Nanobody variants against an ADP-ribosyl-(dinitrogen reductase) hydrolase

The target is an ADP-ribosyl-(dinitrogen reductase) hydrolase from Rhodanobacteraceae, or possibly one domain of it. The site spans the end of a helix and the loop that follows, neighboring strands, and both ends of the chain.

Target sequence: MIKFLPDCINKLLVDHQVSQKEVLECFANGEAIYLEDTDEEHRTDPPSWWFMAPTNRNRMLKVCFIRRDGDVVIKTAFEPSSGKHLELYRQRAGLPSCWPSEE

Starting binder, a 117-residue nanobody: EVQLVESGGGLVQPGGSLTLSCAASGFTFSLIGMAWYRQAPGKKRELVAFIAISGRTRRMDSVKGRFTISRDNAKNSVYLQMNSLRAEDTAVYYCAATDPFREELSWGQGTLVTVSS

A model of the two together, with the target as the first chain:
Amino acid sequence: MIKFLPDCINKLLVDHQVSQKEVLECFANGEAIYLEDTDEEHRTDPPSWWFMAPTNRNRMLKVCFIRRDGDVVIKTAFEPSSGKHLELYRQRAGLPSCWPSEE
Amino acid sequence: EVQLVESGGGLVQPGGSLTLSCAASGFTFSLIGMAWYRQAPGKKRELVAFIAISGRTRRMDSVKGRFTISRDNAKNSVYLQMNSLRAEDTAVYYCAATDPFREELSWGQGTLVTVSS
């Protein structure tokens, strides 16, 4: 189950203007490649994972989560201020440089 | 147990067509993203196409207009329609799956596609 803790829901709305619905859309629209945050200075237990994906309205979000007790627990989600985050995601995920397109 | 089984590979002439299939089991199929990868001899495995849970698709540039990925959630299957095949498309094709609950990609055994005149 994908879970949002109550404090996370409020933080997403207030600090980032991101809804739960938008986060779920990102999971549905994404390339399903989730990257572990392995930076030893920011290592967490359990490990943090992240990805980038568009909402249904093509708003590009970075989504961060952990896995706990068989659940995916959302830690944060936000719209990055520059395209450099997306370039990094695609590079580390082994994805083509262009955005997904439908035919 | 999680299993992916590819089928539909074979020998085809340049300009021909093939449809690859991947049957998935041990997943909640409507909750997973699915992809096709390929590996030619002596080369790295490369992403060919993927299909999101939402049905959004993406393909590598060299197969755009020639390959189409689709899914049938009722049959727990994903497909790769390959048209206008070229010699450089010769490879072992692998189905891959993941979801946010899993740490690693799941892989099939592969199906060989040979494009030869």

All structures and outcomes here are computed predictions, and none comes from an experiment. Numbering runs sequentially along each chain and follows no antibody scheme. Each variant edits the reference, meaning the best binder so far, and is compared with it.

1. With alanine in place of Pro100, predicted binding is greatly reduced. In the reference, this CDR3 proline rests against target Phe27 and Tyr34, and its backbone hydrogen-bonds to target Arg67. The variant cannot be placed reliably on the target. The ring probably supplies both a nonpolar surface and a fixed loop shape.

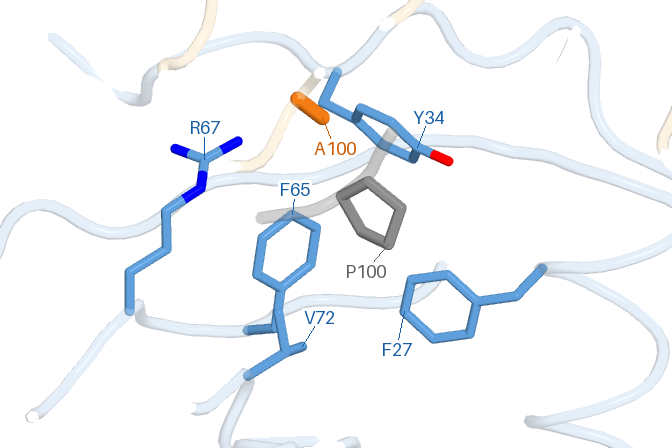
Alanine in place of binder Pro100, laid onto the earlier pose near target Phe27, Tyr34 and Arg67, with the old side chain gray, the new one orange and target residues blue. Dashes in these pictures mark polar contacts in a single prediction; the text goes by what most predictions agree on, which may be fewer bonds.

2. Introduce aspartate in place of Arg58 and the result is a steep decline in predicted binding. This CDR2 arginine forms a salt bridge with target Glu31 and lies against target Trp99 and Pro100, though near the like-charged target Arg90. No dependable complex emerges with aspartate, plausibly because attraction to Glu31 becomes repulsion.

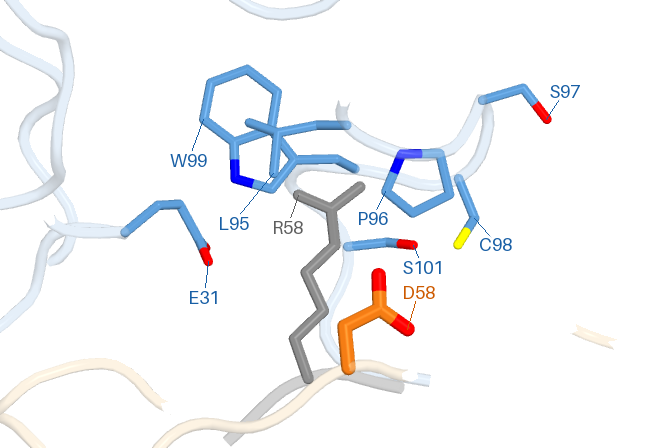
Aspartate in place of binder Arg58, with target Glu31, Cys98 and Trp99.

3. With threonine in place of Gly33, binding rises, per the model. The CDR1 glycine only grazes target Ala32, whereas threonine packs against it, apparently filling a small gap. Thr33 is carried forward.

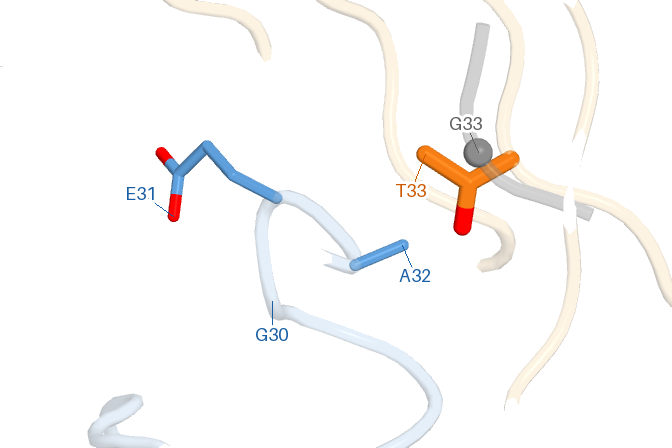
Threonine in place of binder Gly33, with target Gly30, Glu31 and Ala32.

4. When serine in place of Thr98 is modeled, the complex is greatly stabilized. Both residues touch target Ala32 from CDR3, but serine also hydrogen-bonds to its backbone, and binder Pro100 now reaches target Val72. Shedding a methyl group may let the loop settle closer. Ser98 joins the reference.

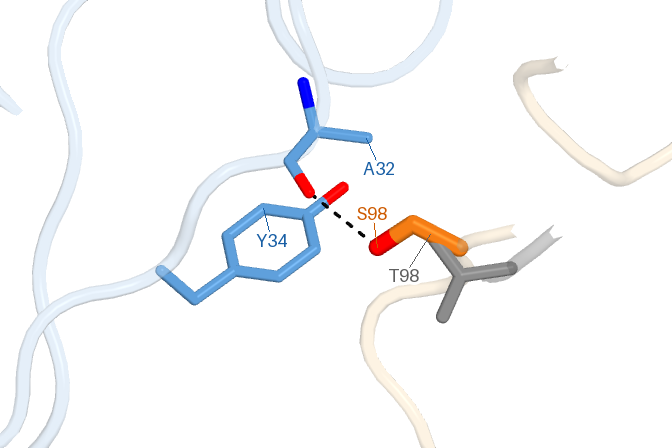
Serine in place of binder Thr98, with target Ala32 and Tyr34.

5. The variant with histidine in place of Phe50 and tyrosine in place of Ser54 is predicted to bind far worse. In the reference's CDR2, Phe50 covers target Gly30, Glu31 and Trp99, while Ser54 hydrogen-bonds to target Ala28 and Asn29. The variant's placement is uncertain. Tyrosine may crowd the helix end, but the effects of the two edits cannot be separated.

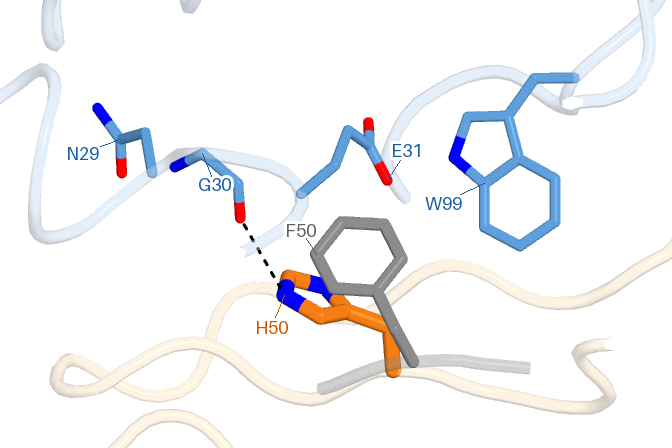
Histidine in place of binder Phe50, with target Gly30, Glu31 and Trp99.

6. Tyrosine in place of Ile53 gives a binder expected to be looser than the reference. Either CDR2 residue touches target Ala28 and shares a backbone hydrogen bond with it. CDR1 gains contacts with target Ile2, Ala28 and Gly30, but binder Arg56 loses its hydrogen bond to target Asn58, and binder Arg59 its salt bridge to target Glu102. These polar losses may outweigh the gains.

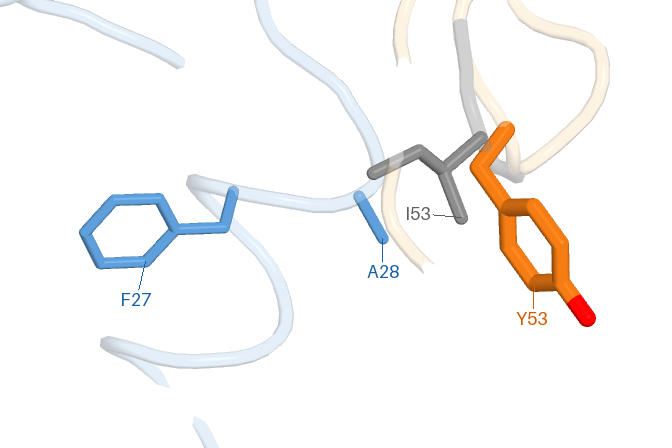
Tyrosine in place of binder Ile53, with target Phe27 and Ala28.

7. With tyrosine in place of Arg102, computed binding is sharply reduced. This CDR3 position keeps its backbone hydrogen bond to target Arg67, and the only loss is the packing of binder Arg59 against target Glu102. The contacts do not explain so large a drop.

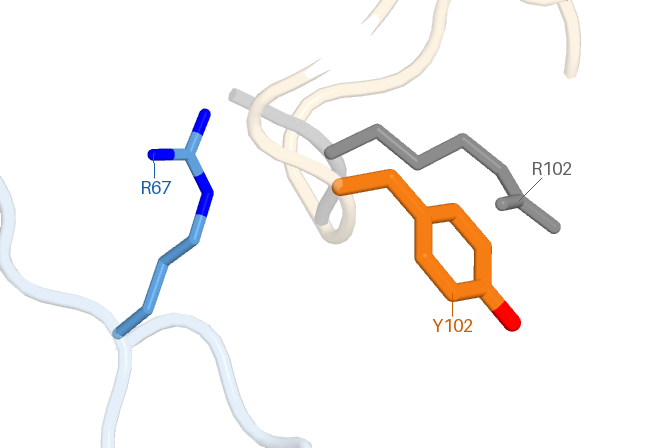
Tyrosine in place of binder Arg102, with target Arg67.

8. Introduce phenylalanine in place of Pro100 and a large decline in predicted binding follows. The proline nestles among target Phe27, Tyr34 and Val72, while the variant finds no convincing fit. Since alanine also fares badly, the pocket seems to need proline's particular shape and stiffness.

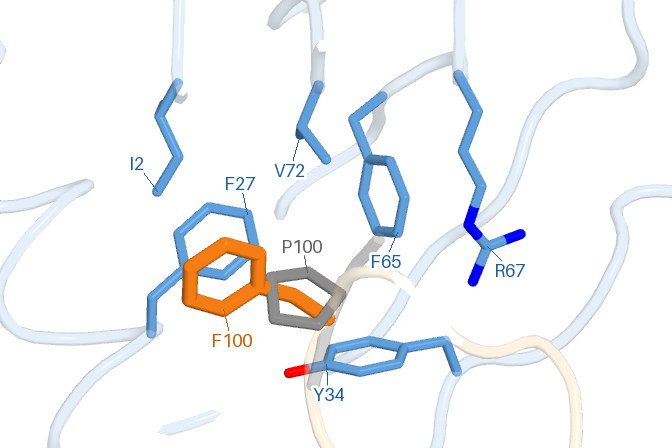
Phenylalanine in place of binder Pro100, with target Phe27, Tyr34 and Val72.

9. With proline in place of Glu103, binding drops, per the model. The CDR3 glutamate leans on target Trp49, and proline extends that contact to target Tyr34 and Arg67. Binder Arg56 gains bonds to target Asn29 and Glu102, but binder Phe50 comes away from target Gly30 and Trp99, and binder Arg59 stops packing against target Glu102. A stiffer CDR3 may gain local contact at the expense of CDR2's fit.

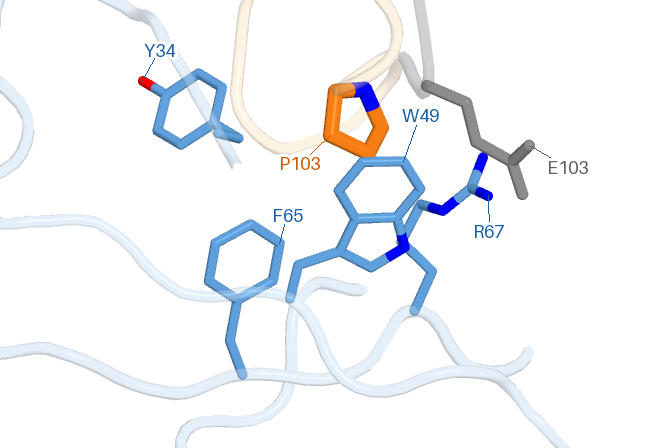
Proline in place of binder Glu103, with target Tyr34, Trp49 and Arg67.

10. When alanine in place of Thr57 and proline in place of Glu103 are modeled together, the complex is strongly destabilized. Position 57 in CDR2 only skims the target's tail, before and after. CDR3 again gains contacts, while binder Phe50 leaves target Gly30 and binder Arg59 loses its salt bridge to target Glu102. The drop exceeds that for proline alone, suggesting that alanine adds a cost in this pairing.

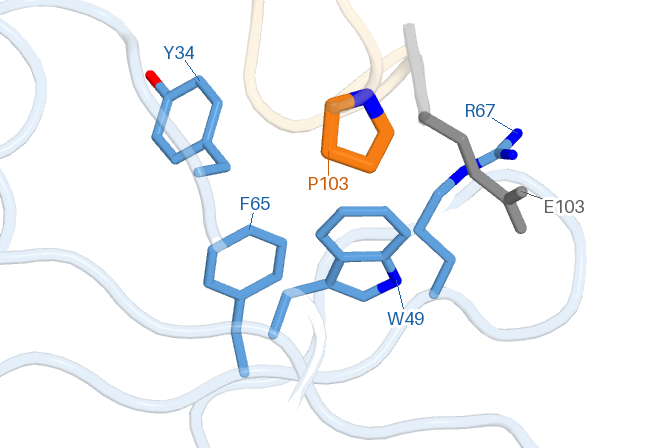
Proline in place of binder Glu103, with target Tyr34, Trp49, Phe65 and Arg67.

11. The variant with tyrosine in place of Ser98 is predicted to bind much worse. Serine sits against target Ala32 and bonds to its backbone, whereas tyrosine yields no trustworthy arrangement. Given that serine also outperforms threonine, space here is probably tight.

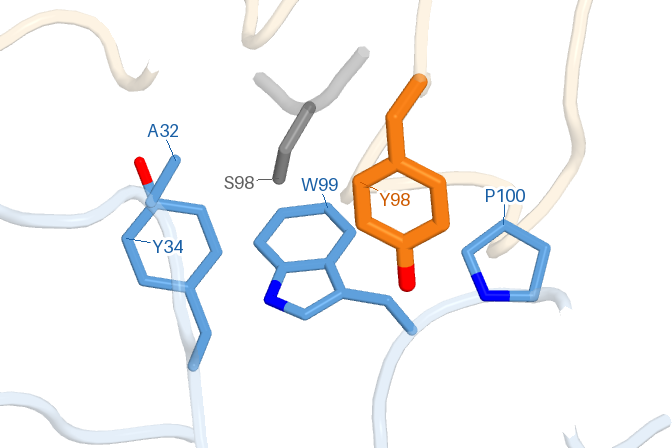
Tyrosine in place of binder Ser98, with target Ala32, Tyr34 and Trp99.

12. Asparagine in place of Phe50, with proline in place of Leu105, gives a binder expected to be tighter than the reference. Asparagine keeps the contact with target Trp99 and hydrogen-bonds to target Glu31, and binder Arg58 gains hydrogen bonds to the backbone of target Asn29 and Gly30. In CDR3, Leu105 brushes target Ala32, while proline has no lasting contact. The gain comes even though binder Ser98 loses its hydrogen bond and binder Arg59 its salt bridge to target Glu102. Both edits are carried forward.

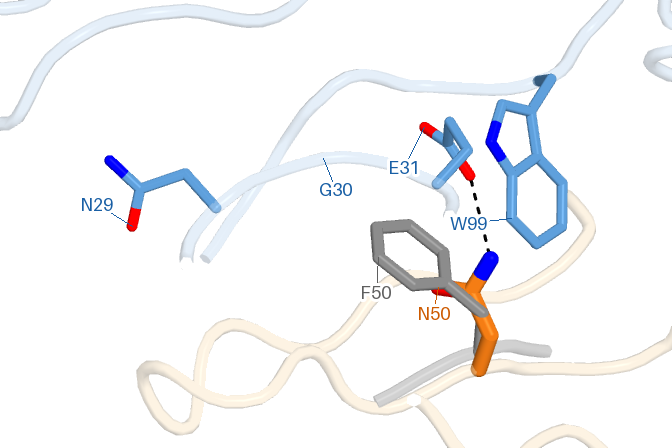
Asparagine in place of binder Phe50, with target Asn29, Gly30, Glu31 and Trp99.

13. With phenylalanine back in place of Asn50, predicted binding is essentially unchanged. The ring again covers target Gly30, Glu31 and Trp99, and binder Arg59 regains its salt bridge, but the new hydrogen bonds from binder positions 50 and 58 disappear. This even trade points to Pro105 as the main source of the previous gain, perhaps through loop shape. The reference keeps Asn50.

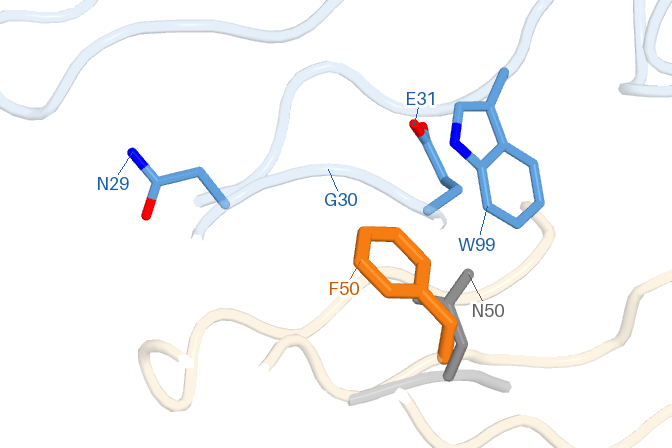
Phenylalanine in place of binder Asn50, with target Gly30, Glu31 and Trp99.

14. Introduce tyrosine in place of Arg56 and leucine in place of Glu103, and predicted binding declines steeply. The CDR2 arginine hydrogen-bonds to target Asn29, Asn58 and the backbone of target Thr55, while the glutamate rests on target Trp49. The variant has no well-defined binding position. Losing arginine's polar network is a plausible cause, though neither edit is tested alone.

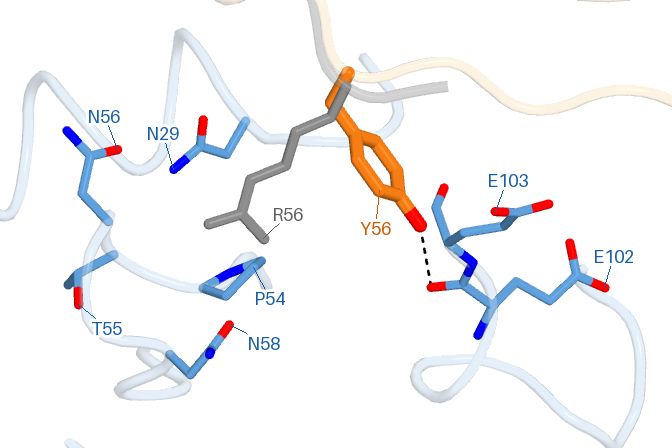
Tyrosine in place of binder Arg56, with target Asn29, Thr55 and Asn58.

15. With asparagine in place of Ile32, binding rises, per the model. Neither residue at this CDR1 position stays in touch with the target, so the contacts offer no explanation. An indirect effect on loop shape is possible. Asn32 enters the reference.

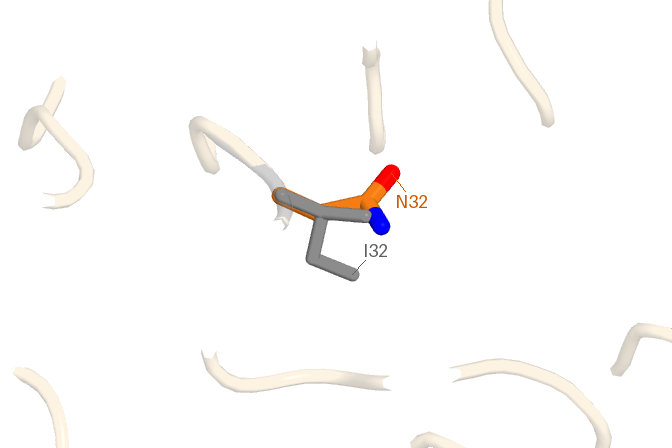
Asparagine in place of binder Ile32, with no target residue near enough to draw.

16. When leucine in place of Ala52 and tyrosine in place of Thr57 are modeled, the complex is destabilized. Leucine extends alanine's contact with target Asn29 to Gly30, and tyrosine engages target Glu102 and Glu103, in a tail that threonine hardly reaches. However, hydrogen bonds from binder Ile53 to target Ala28 and from binder Arg56 to target Asn58 are lost. The added bulk may lift CDR2 off the helix end.

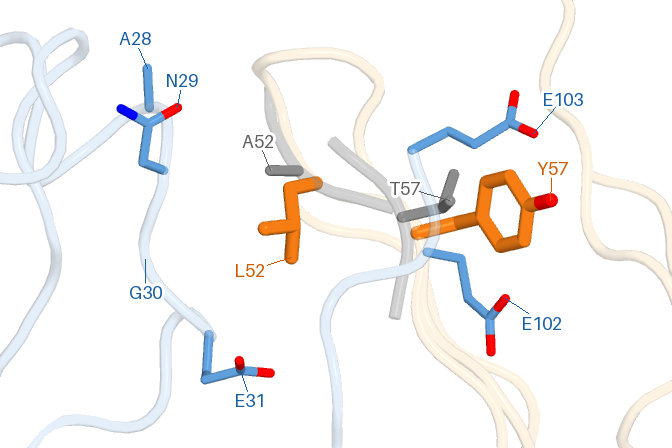
Leucine in place of binder Ala52 and tyrosine in place of binder Thr57, with target Asn29, Gly30, Glu102 and Glu103.

17. The variant with glutamate in place of Arg58 is predicted to bind far worse. Arginine ties together target Asn29, Gly30, Glu31 and Trp99, and glutamate holds none of them. The binder shifts, and its Leu47 and Asn50 lose target Trp99. As with aspartate, repulsion from target Glu31 is a likely cause.

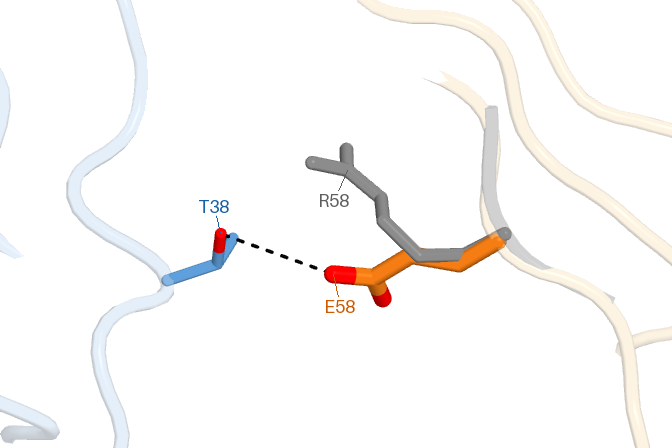
Glutamate in place of binder Arg58, with the old binder laid onto the new pose and target Thr38 drawn.

18. Glycine in place of Pro100 gives a binder expected to be much looser than the reference. Proline's packing against target Phe27, Tyr34 and Val72 and its bond to target Arg67 dwindle to faint contact with Tyr34 and Arg67. Binder Asn50 also loses target Trp99. Glycine presumably leaves the pocket empty and the loop more flexible.

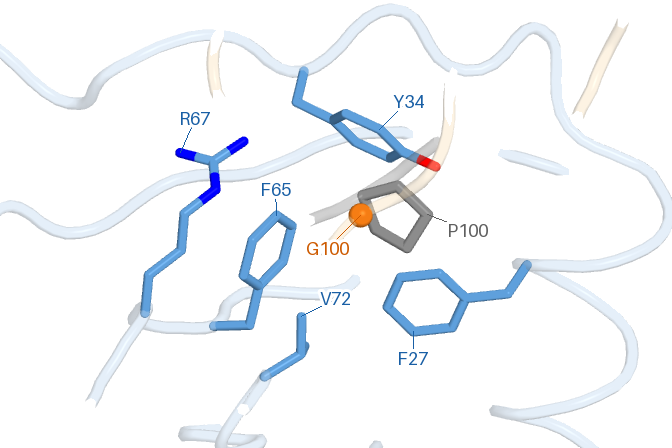
Glycine in place of binder Pro100, with target Phe27, Tyr34, Arg67 and Val72.

19. With methionine in place of Glu103, predicted binding is about the same. Both side chains lie against target Trp49, suggesting that this contact depends more on a flexible carbon chain than on charge. The reference keeps glutamate.

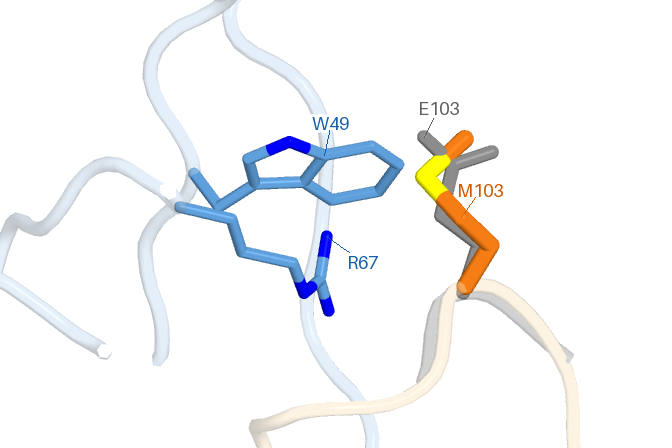
Methionine in place of binder Glu103, with target Trp49 and Arg67.

The best design overall is variant 15, which carries Asn32, Thr33, Asn50, Ser98 and Pro105. It is predicted to bind far better than the start, and its interface is modeled with confidence.

Final sequence: EVQLVESGGGLVQPGGSLTLSCAASGFTFSLNTMAWYRQAPGKKRELVANIAISGRTRRMDSVKGRFTISRDNAKNSVYLQMNSLRAEDTAVYYCAASDPFREEPSWGQGTLVTVSS

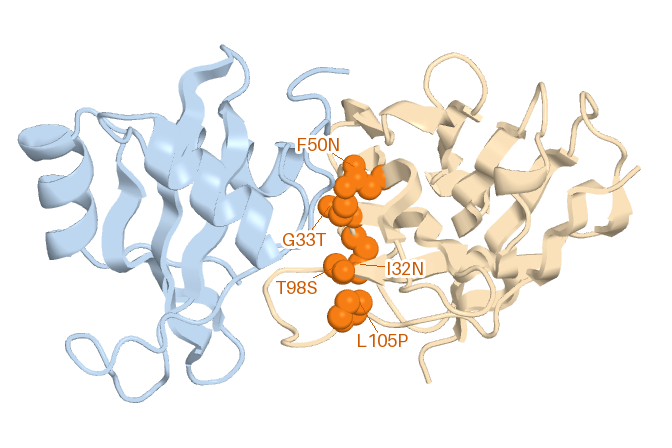
The whole final complex, with the target pale blue, the binder pale orange and the side chains that differ from the start as orange spheres.

The predictions favor a binder that holds this target through CDR2 and CDR3. In CDR3, they favor proline at 100 for the pocket of target Phe27, Tyr34 and Val72, and a small serine at 98 beside target Ala32, which CDR1's Thr33 also covers. Binder Phe101, never varied, adds packing against target Met1, Asp71 and Val72. Binder Arg102, Asn32 and probably Pro105 are preferred for reasons the contacts leave open.

In CDR2, the predictions favor arginine at 58 opposite target Glu31, along with intact hydrogen bonds from binder Ile53, Ser54 and Arg56 to target Ala28, Asn29 and Asn58. Binder position 50 accepts asparagine or phenylalanine, much as 103 in CDR3 accepts glutamate or methionine.

The predictions disfavor a negative charge at binder position 58, alanine, glycine or phenylalanine at 100, tyrosine at 53, 98 or 102, and proline at 103. They also weigh against extra packing that comes at the cost of CDR2's hydrogen bonds.